Interviewer: How does a binder cover a surface where oily and aromatic side chains lie among amides and charges, without stripping polar groups of water and leaving them unpaired? That is the problem posed by our target, a bacterial toxin RNase RnlA/LsoA DBD domain-containing protein from Lachnospiraceae.

The target sequence is: MISYITELVDIEEIPKIFNNTYNVSIDKDEVCSEFQFYMPNSFDKFSSKMEKALLQAVYNLKLNGKMFDGTFLAHPAMRVVEAHLKILLVKYEIIPDAKYIKDNGFNMFDKLGAKYKLKMDQHGTATEDKAKYIGNLYTFYHNNRHVLFHWDDPTGPLDTTKLLSVEDAHDKIKRALAIIDEYYE

The starting minibinder, of 68 residues, is: HHGDDGDDDDARAKLDSYGFDILNVYWAQDYNLWEAYYSGAIDFTYDETEAAEDAIWDKMDPVWDLIQ

This is the structural model for those sequences.
């Protein structure tokens, strides 16, 4: 329901659509307060673009109701996870700039069972603790890539059937916020 | 009658009440764009898909400016 609505909506139609679908009344001050609650270590550490996406993710935690495809609710949070990962890879000199990922993918991780870790010769300037954190961040990113797009395995069949319920999307958002905030502990 | 201040107040009240809902329309468009790219439903290059995403982000900017 909500996905087909979002393809062609002007600003005057939005209240009708959301009132019929979500039945929500939320203000900006509540979202800002909850953002600081969910991200107490990091709420003042983000660029304007990343902060806006995180505020959107926090707003999306307050949306309830039934929808056919709740996956888009987690999309802003997962875009920040990807950006945060790229920023850290550049910060610790593991890659030269974010364009490296466009050209090469995330080729600096080894799979170890169900988890990923930075290759031992590709820690750059990261300490052991930061390299471990980056591995955990990538593991979370990799396991939830379908929120960004419906493609789990670049060499396998396209996984277009992994739709999230609202509850599943909320879980992904909360986990994304927590792992980002952990960096700033 | 042409009260520019009145029109700004009406738009402001809508954005204060529904600003995040308006932004979610654009976030859903962004998600659907990348889904279409990776599923092959559109034949865009990666760069063309990024350009389409930039156009979506451009629509978000004035909404954020008014939400404050």
């Amino acid at each position: 329901m909500i996905s087909y609505i979002t393809e062609l909506v002007d600003i005057e139609e939005i209240p009708k659509i959301f009132n019929n679908t979500y039945n929500v009344s939320i203000d900006k001050d509540e979202v800002c307060s909850e953002f600081q609650f969910y991200m107490p270590n990091s709420f003042d550490k983000f660029s304007s673009k990343m902060e806006k996406a995180l505020l959107q993710a926090v707003y999306n935690l307050k949306l309830n109701g039934k929808m056919f495809d709740g996956t888009f609710l987690a999309h802003p949070a997962m875009r920040v996870v990807e950006a945060h990962l790229k920023i850290l890879l550049v910060k610790y000199e593991i890659i030269p700039d974010a364009k490296y990922i466009k050209d090469n993918g995330f080729n600096m991780f080894d799979k170890l069972g169900a988890k990923y870790k930075l290759k031992m010769d590709q820690h750059g300037t990261a300490t052991e603790d930061k390299a471990k954190y980056i591995g955990n961040l990538y593991t979370f990113y990799h396991n939830n890539r379908h929120v960004l797009f419906h493609w789990d395995d670049p060499t396998g069949p396209l996984d277009t059937t992994k739709l999230l319920s609202v509850e599943d999307a909320h879980d992904k958002i909360k986990r994304a916020l927590a792992i980002i905030d952990e960096y700033y502990e | 009658h042409h009260g520019d201040d009145g029109d700004d107040d009406d738009a402001r009240a809508k954005l204060d009440s529904y600003g995040f809902d308006i932004l979610n329309v654009y976030w859903a468009q962004d998600y659907n764009l990348w889904e279409a790219y990776y599923s092959g439903a559109i034949d865009f290059t990666y760069d063309e898909t990024e350009a389409a995403e930039d156009a979506i982000w451009d629509k978000m900017d004035p909404v954020w400016d008014l939400i404050q």

Designer: Each design is compared with the working design, the best one so far. All structures and outcomes here are computed, with no experiment behind them.

Interviewer: Does Tyr31Asn/Tyr38Gln, in the binder's first helix, tend to improve or spoil binding?

Designer: It is predicted to spoil it. Tyr31 lies against target Thr71, Phe72, His75, Val147 and His150, hydrogen-bonding to the last; asparagine keeps only His75. Tyr38 rests on target Phe149, which glutamine merely grazes. Lost aromatic surface probably matters, though neither replacement is tested alone.

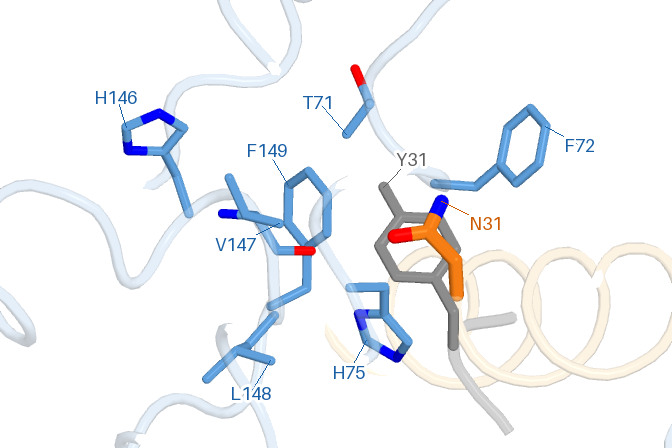
Tyr31Asn beside target Phe72, His75 and Val147, with the old side chain gray, the new one orange and target residues blue. In every panel, a dashed line is a polar contact in that particular model; some don't hold up in repeat predictions, and the text doesn't count them.

Interviewer: What is the expected outcome of Ile67Met, at the end of the second helix?

Designer: Binding is likely improved, and this becomes the working design. Packing against target Lys28 gives way to a backbone hydrogen bond with it, while binder Glu50 loses its salt bridge to target Lys102. These contacts don't clearly explain the gain.

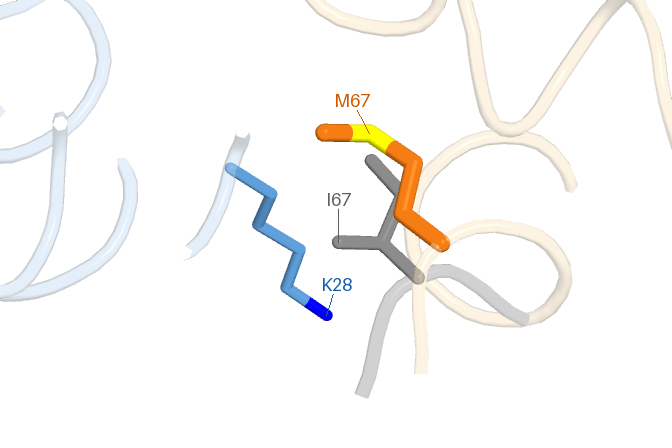
Ile67Met beside target Lys28.

Interviewer: Is binding preserved, improved or reduced after Phe20Lys, in the first helix?

Designer: Greatly reduced, by prediction, with no reliable placement of the binder. Phe20 nestles among target Lys28, Val31, Leu55, Gln56 and Tyr59. A positive charge presumably suits that largely oily pocket poorly.

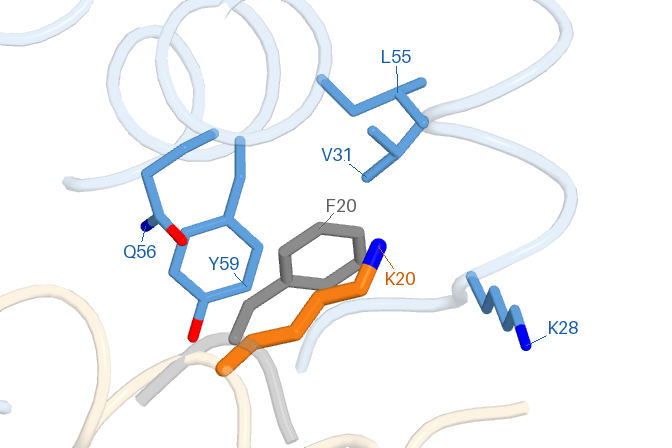
Phe20Lys with target Lys28, Val31, Leu55 and Tyr59.

Interviewer: Does Phe20Met gain or lose affinity?

Designer: Neither; predicted affinity is about the same, and Phe20 stays. Methionine keeps the backbone hydrogen bond to target Gln56 and touches Gln56 and Tyr59, but leaves the rest of the pocket. The binder shifts, and its Ser17 gains hydrogen bonds to target Val24 and Tyr59, which may compensate.

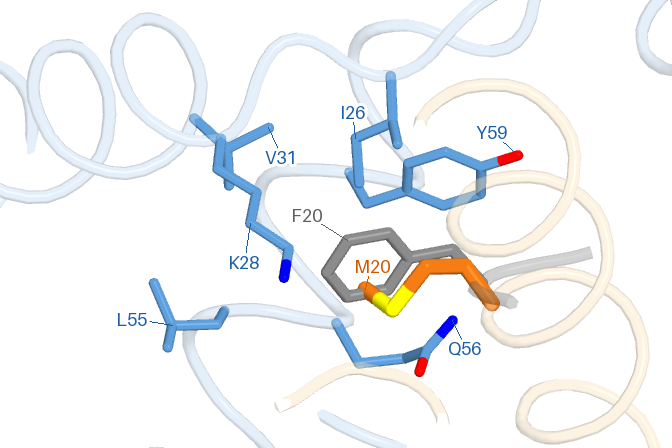
Phe20Met with target Val31, Leu55, Gln56 and Tyr59.

Interviewer: Is the binder worse after Asn24Glu, one turn along?

Designer: Yes, it is predicted to bind far worse. Asn24 hydrogen-bonds to target Gln56 and Asn60 and touches Phe72. Glutamate loses all of these and meets target Phe18 instead. It is longer, charged and unable to donate a side-chain hydrogen bond, any of which could matter.

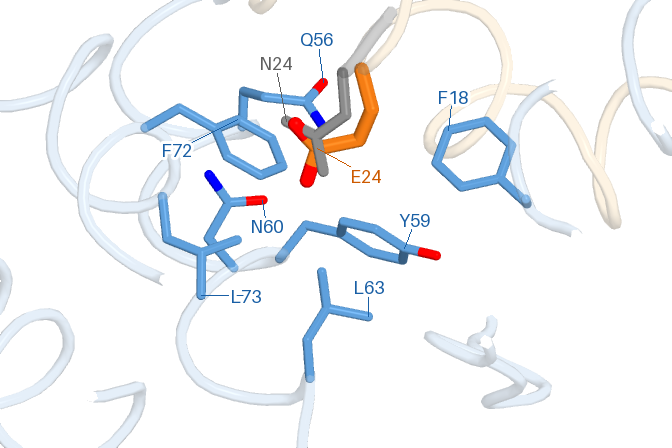
Asn24Glu with target Phe18, Gln56, Asn60 and Phe72.

Interviewer: Does Asn24Asp/Asp30Pro tend to help or harm binding?

Designer: It harms predicted binding severely, leaving no dependable pose. Aspartate matches asparagine in size but lacks its amide donor. Proline removes the side chain that hydrogen-bonds to target His75 and may distort the first helix. Either could be responsible.

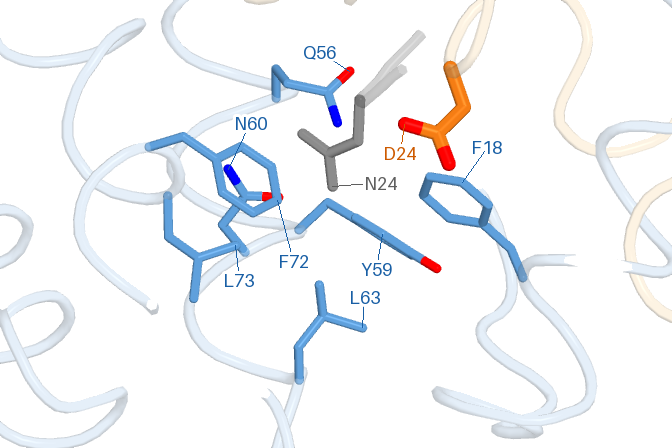
Asn24Asp, laid onto the earlier design's pose, with target Gln56, Asn60 and Phe72.

Interviewer: What is expected of Ile42Tyr, in the loop between the helices?

Designer: Binding is likely improved, so Tyr42 joins Met67 in the working design. Isoleucine has no consistent partner, whereas tyrosine reaches target Trp151, plausibly a favorable meeting of rings. The binder also resettles: its Ala13 meets target Ser25 and Asp27, while its Ala28 leaves target Phe72. The benefit may therefore extend beyond the loop.

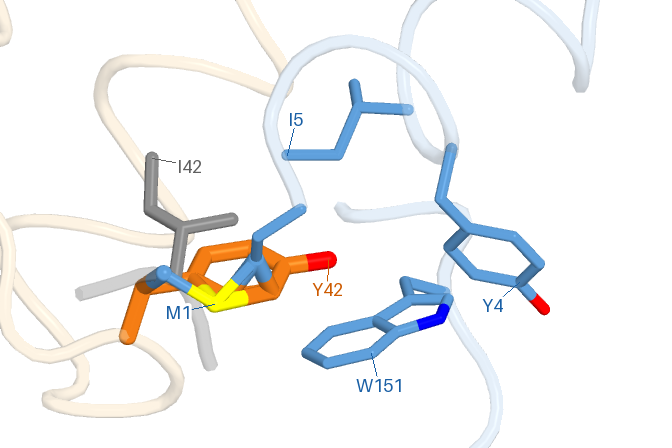
Ile42Tyr, with the old binder laid onto the new pose, near target Met1 and Trp151.

Interviewer: Is binding preserved, improved or reduced with Gln29Leu, in the first helix?

Designer: Reduced, the prediction says. Glutamine only brushes target Ile5 and Val9, and leucine finds no lasting contact despite those oily neighbors. The binder moves and its Ala13 loses target Ser25 and Asp27, so the cost may be indirect.

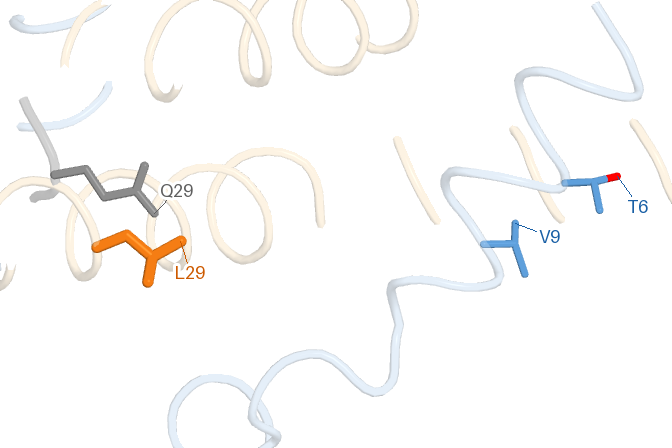
Gln29Leu near target Thr6 and Val9.

Interviewer: Does Trp27Phe, in the same helix, gain or lose affinity?

Designer: It loses a great deal of predicted affinity. Both rings touch target Ala53, Gln56 and Pro76, but only tryptophan reaches Arg79. In the altered pose, binder Tyr31 also leaves target Met78 and Arg79. The larger ring seems needed to span this patch.

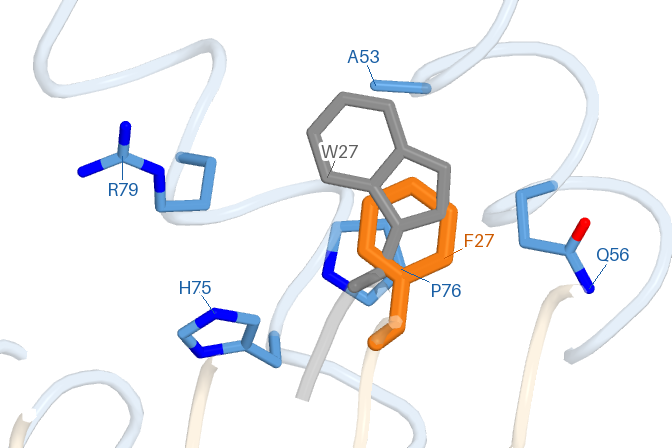
Trp27Phe with target Ala53, Gln56, Pro76 and Arg79.

Interviewer: Is the binder worse with Tyr31Trp/Gln68Met?

Designer: Yes, far worse in the model. Tyr31 now lies against target His75, Met78, Arg79 and Leu148 and hydrogen-bonds to the backbone of Arg145. Tryptophan retains only His75. The binder's last residue skims the target in either form, so I suspect the ring change, but the pair can't establish that.

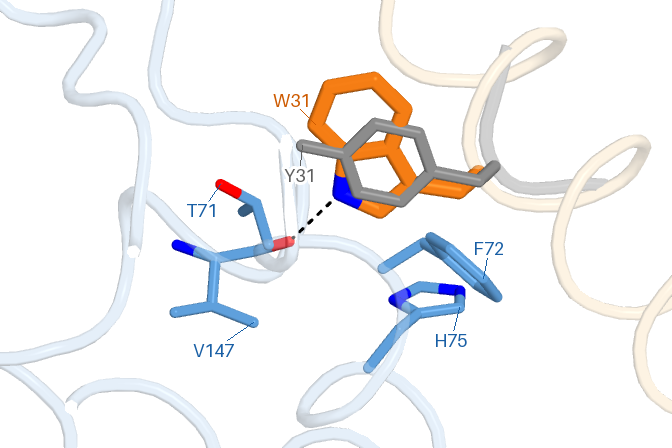
Tyr31Trp, with the old binder laid onto the new pose, near target Phe72, His75 and Val147.

Interviewer: Does Phe20Leu tend to improve or spoil binding?

Designer: It is predicted to spoil it badly. Leucine keeps the backbone bond to target Gln56 and the contact with Tyr59, but no longer packs against Lys28, Val31 or Gln56. Being oily appears insufficient. Flexible methionine, tolerated in an earlier working design, may adapt where branched leucine cannot.

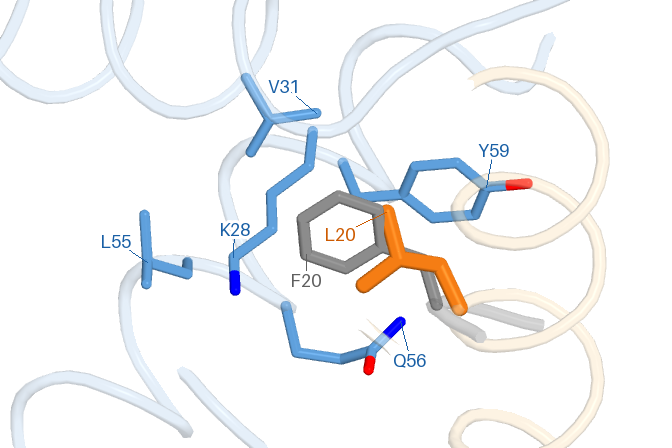
Phe20Leu with target Lys28, Val31, Gln56 and Tyr59.

Interviewer: What is the expected outcome of Glu53His, in the second helix?

Designer: Binding is likely comparable, and Glu53 stays. The salt bridge to target Arg79 disappears, and histidine only grazes target Lys49. New contacts, including a hydrogen bond from binder Gln29 to target Asp10, may offset the loss.

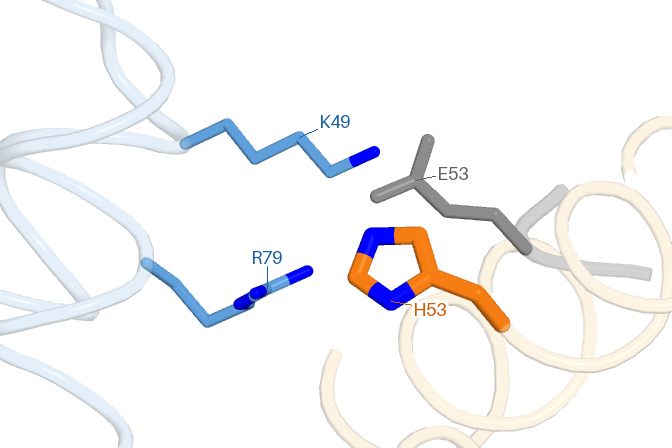
Glu53His with target Lys49 and Arg79.

Interviewer: Is binding preserved, improved or reduced following Gln29Thr/Asp47Ile?

Designer: Sharply reduced in the prediction, with no trustworthy arrangement of the complex. Isoleucine cannot make the salt bridge from Asp47, in the second helix, to target Lys102. Threonine branches close to the backbone and may weaken the first helix. Their effects can't be separated.

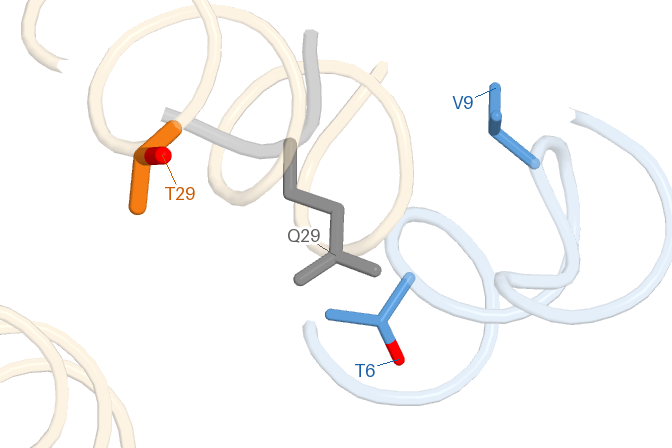
Gln29Thr, laid onto the earlier design's pose, near target Thr6 and Val9.

Interviewer: Does Phe20Met/Trp27Met gain or lose affinity?

Designer: It loses heavily in predicted affinity, and no convincing pose emerges. Both binder rings flanking target Gln56 are gone. The single replacements point toward the loss of Trp27, but Phe20Met alone is tested only before Tyr42 arrives, so that remains an inference.

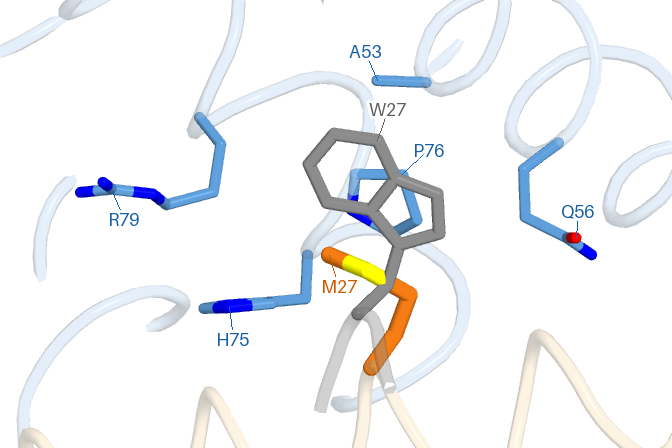
Trp27Met with target Ala53, Gln56, Pro76 and Arg79.

Interviewer: Is the binder worse after Asp21Asn/Phe44Ile, in the first helix and the loop?

Designer: No, it is predicted to bind better, and both enter the working design. Asn21 keeps aspartate's contact with target Phe18 and hydrogen bond to Tyr59, and a neutral amide may be cheaper to bury there. Ile44 settles against target Met1, which phenylalanine hardly reaches. Neither can take the credit alone.

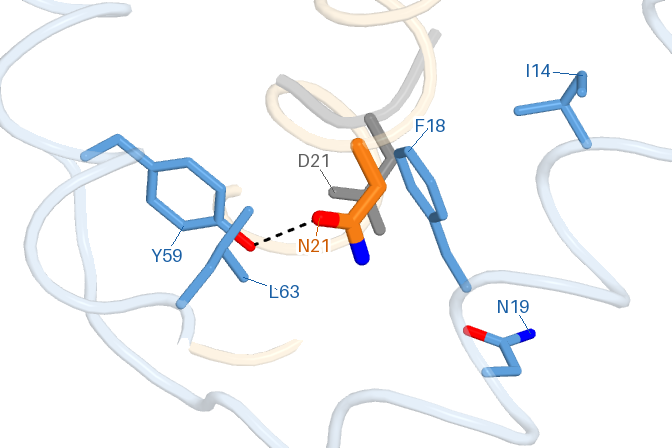
Asp21Asn with target Phe18 and Tyr59.

Interviewer: Does Lys14His, early in the first helix, tend to improve or spoil binding?

Designer: The prediction suggests neither, so Lys14 stays. Both side chains only skim target Ser25. As the binder shifts, its Asp30 trades a salt bridge with target Arg79 for a hydrogen bond to His75, among exchanges that seem to balance.

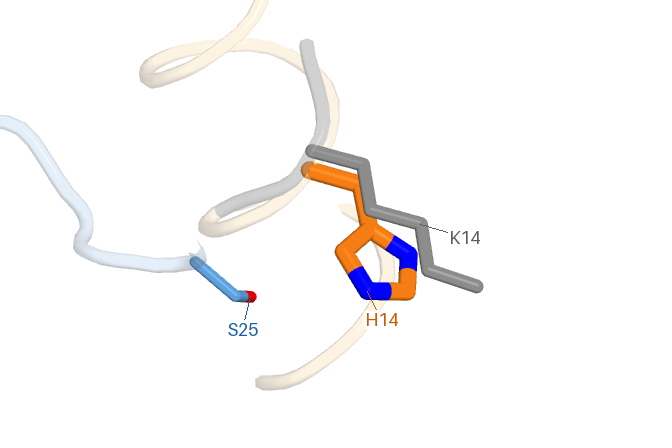
Lys14His beside target Ser25.

Interviewer: Which design is best overall?

Designer: The one carrying Asp21Asn/Ile42Tyr/Phe44Ile/Ile67Met. It is predicted to bind far better than the start, with a confidently modelled interface.

Its sequence is: HHGDDGDDDDARAKLDSYGFNILNVYWAQDYNLWEAYYSGAYDITYDETEAAEDAIWDKMDPVWDLMQ

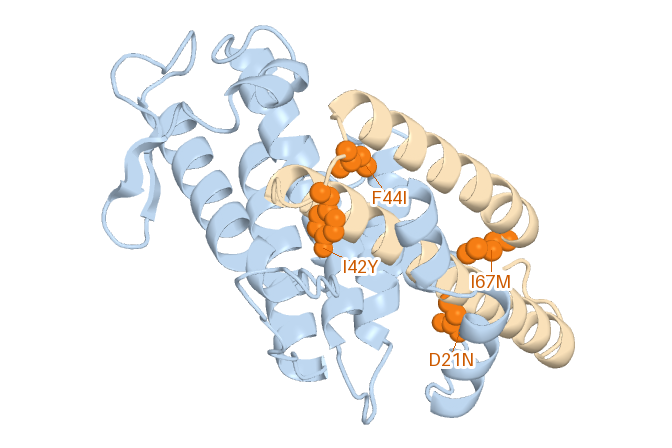
The whole final complex, with the target pale blue, the binder pale orange and side chains that differ from the start as orange spheres.

Interviewer: What does this target want from a binder?

Designer: The predictions favor a first helix that combines fitted rings with neutral amides. Binder Phe20 fills the pocket by target Val31 and Tyr59, binder Trp27 spans target Ala53 to Arg79, and binder Tyr31 lies by target His75. Among these rings, binder Asn24 hydrogen-bonds to target Gln56 and Asn60. The predictions also favor binder Tyr42 against target Trp151, along with the binder's Met67 and, as a pair, its Asn21 and Ile44.

On the binder, they disfavor lysine or leucine at position 20, an acid at 24, a smaller side chain at 27 and leucine at 29. Replacing Tyr31 also looks risky, though that evidence comes only from paired replacements. Positions 14 and 53 tolerate histidine, and position 20 tolerates methionine in one setting. Elsewhere in the core, the safest predicted choice is to keep each ring's reach and each amide's hydrogen bonds.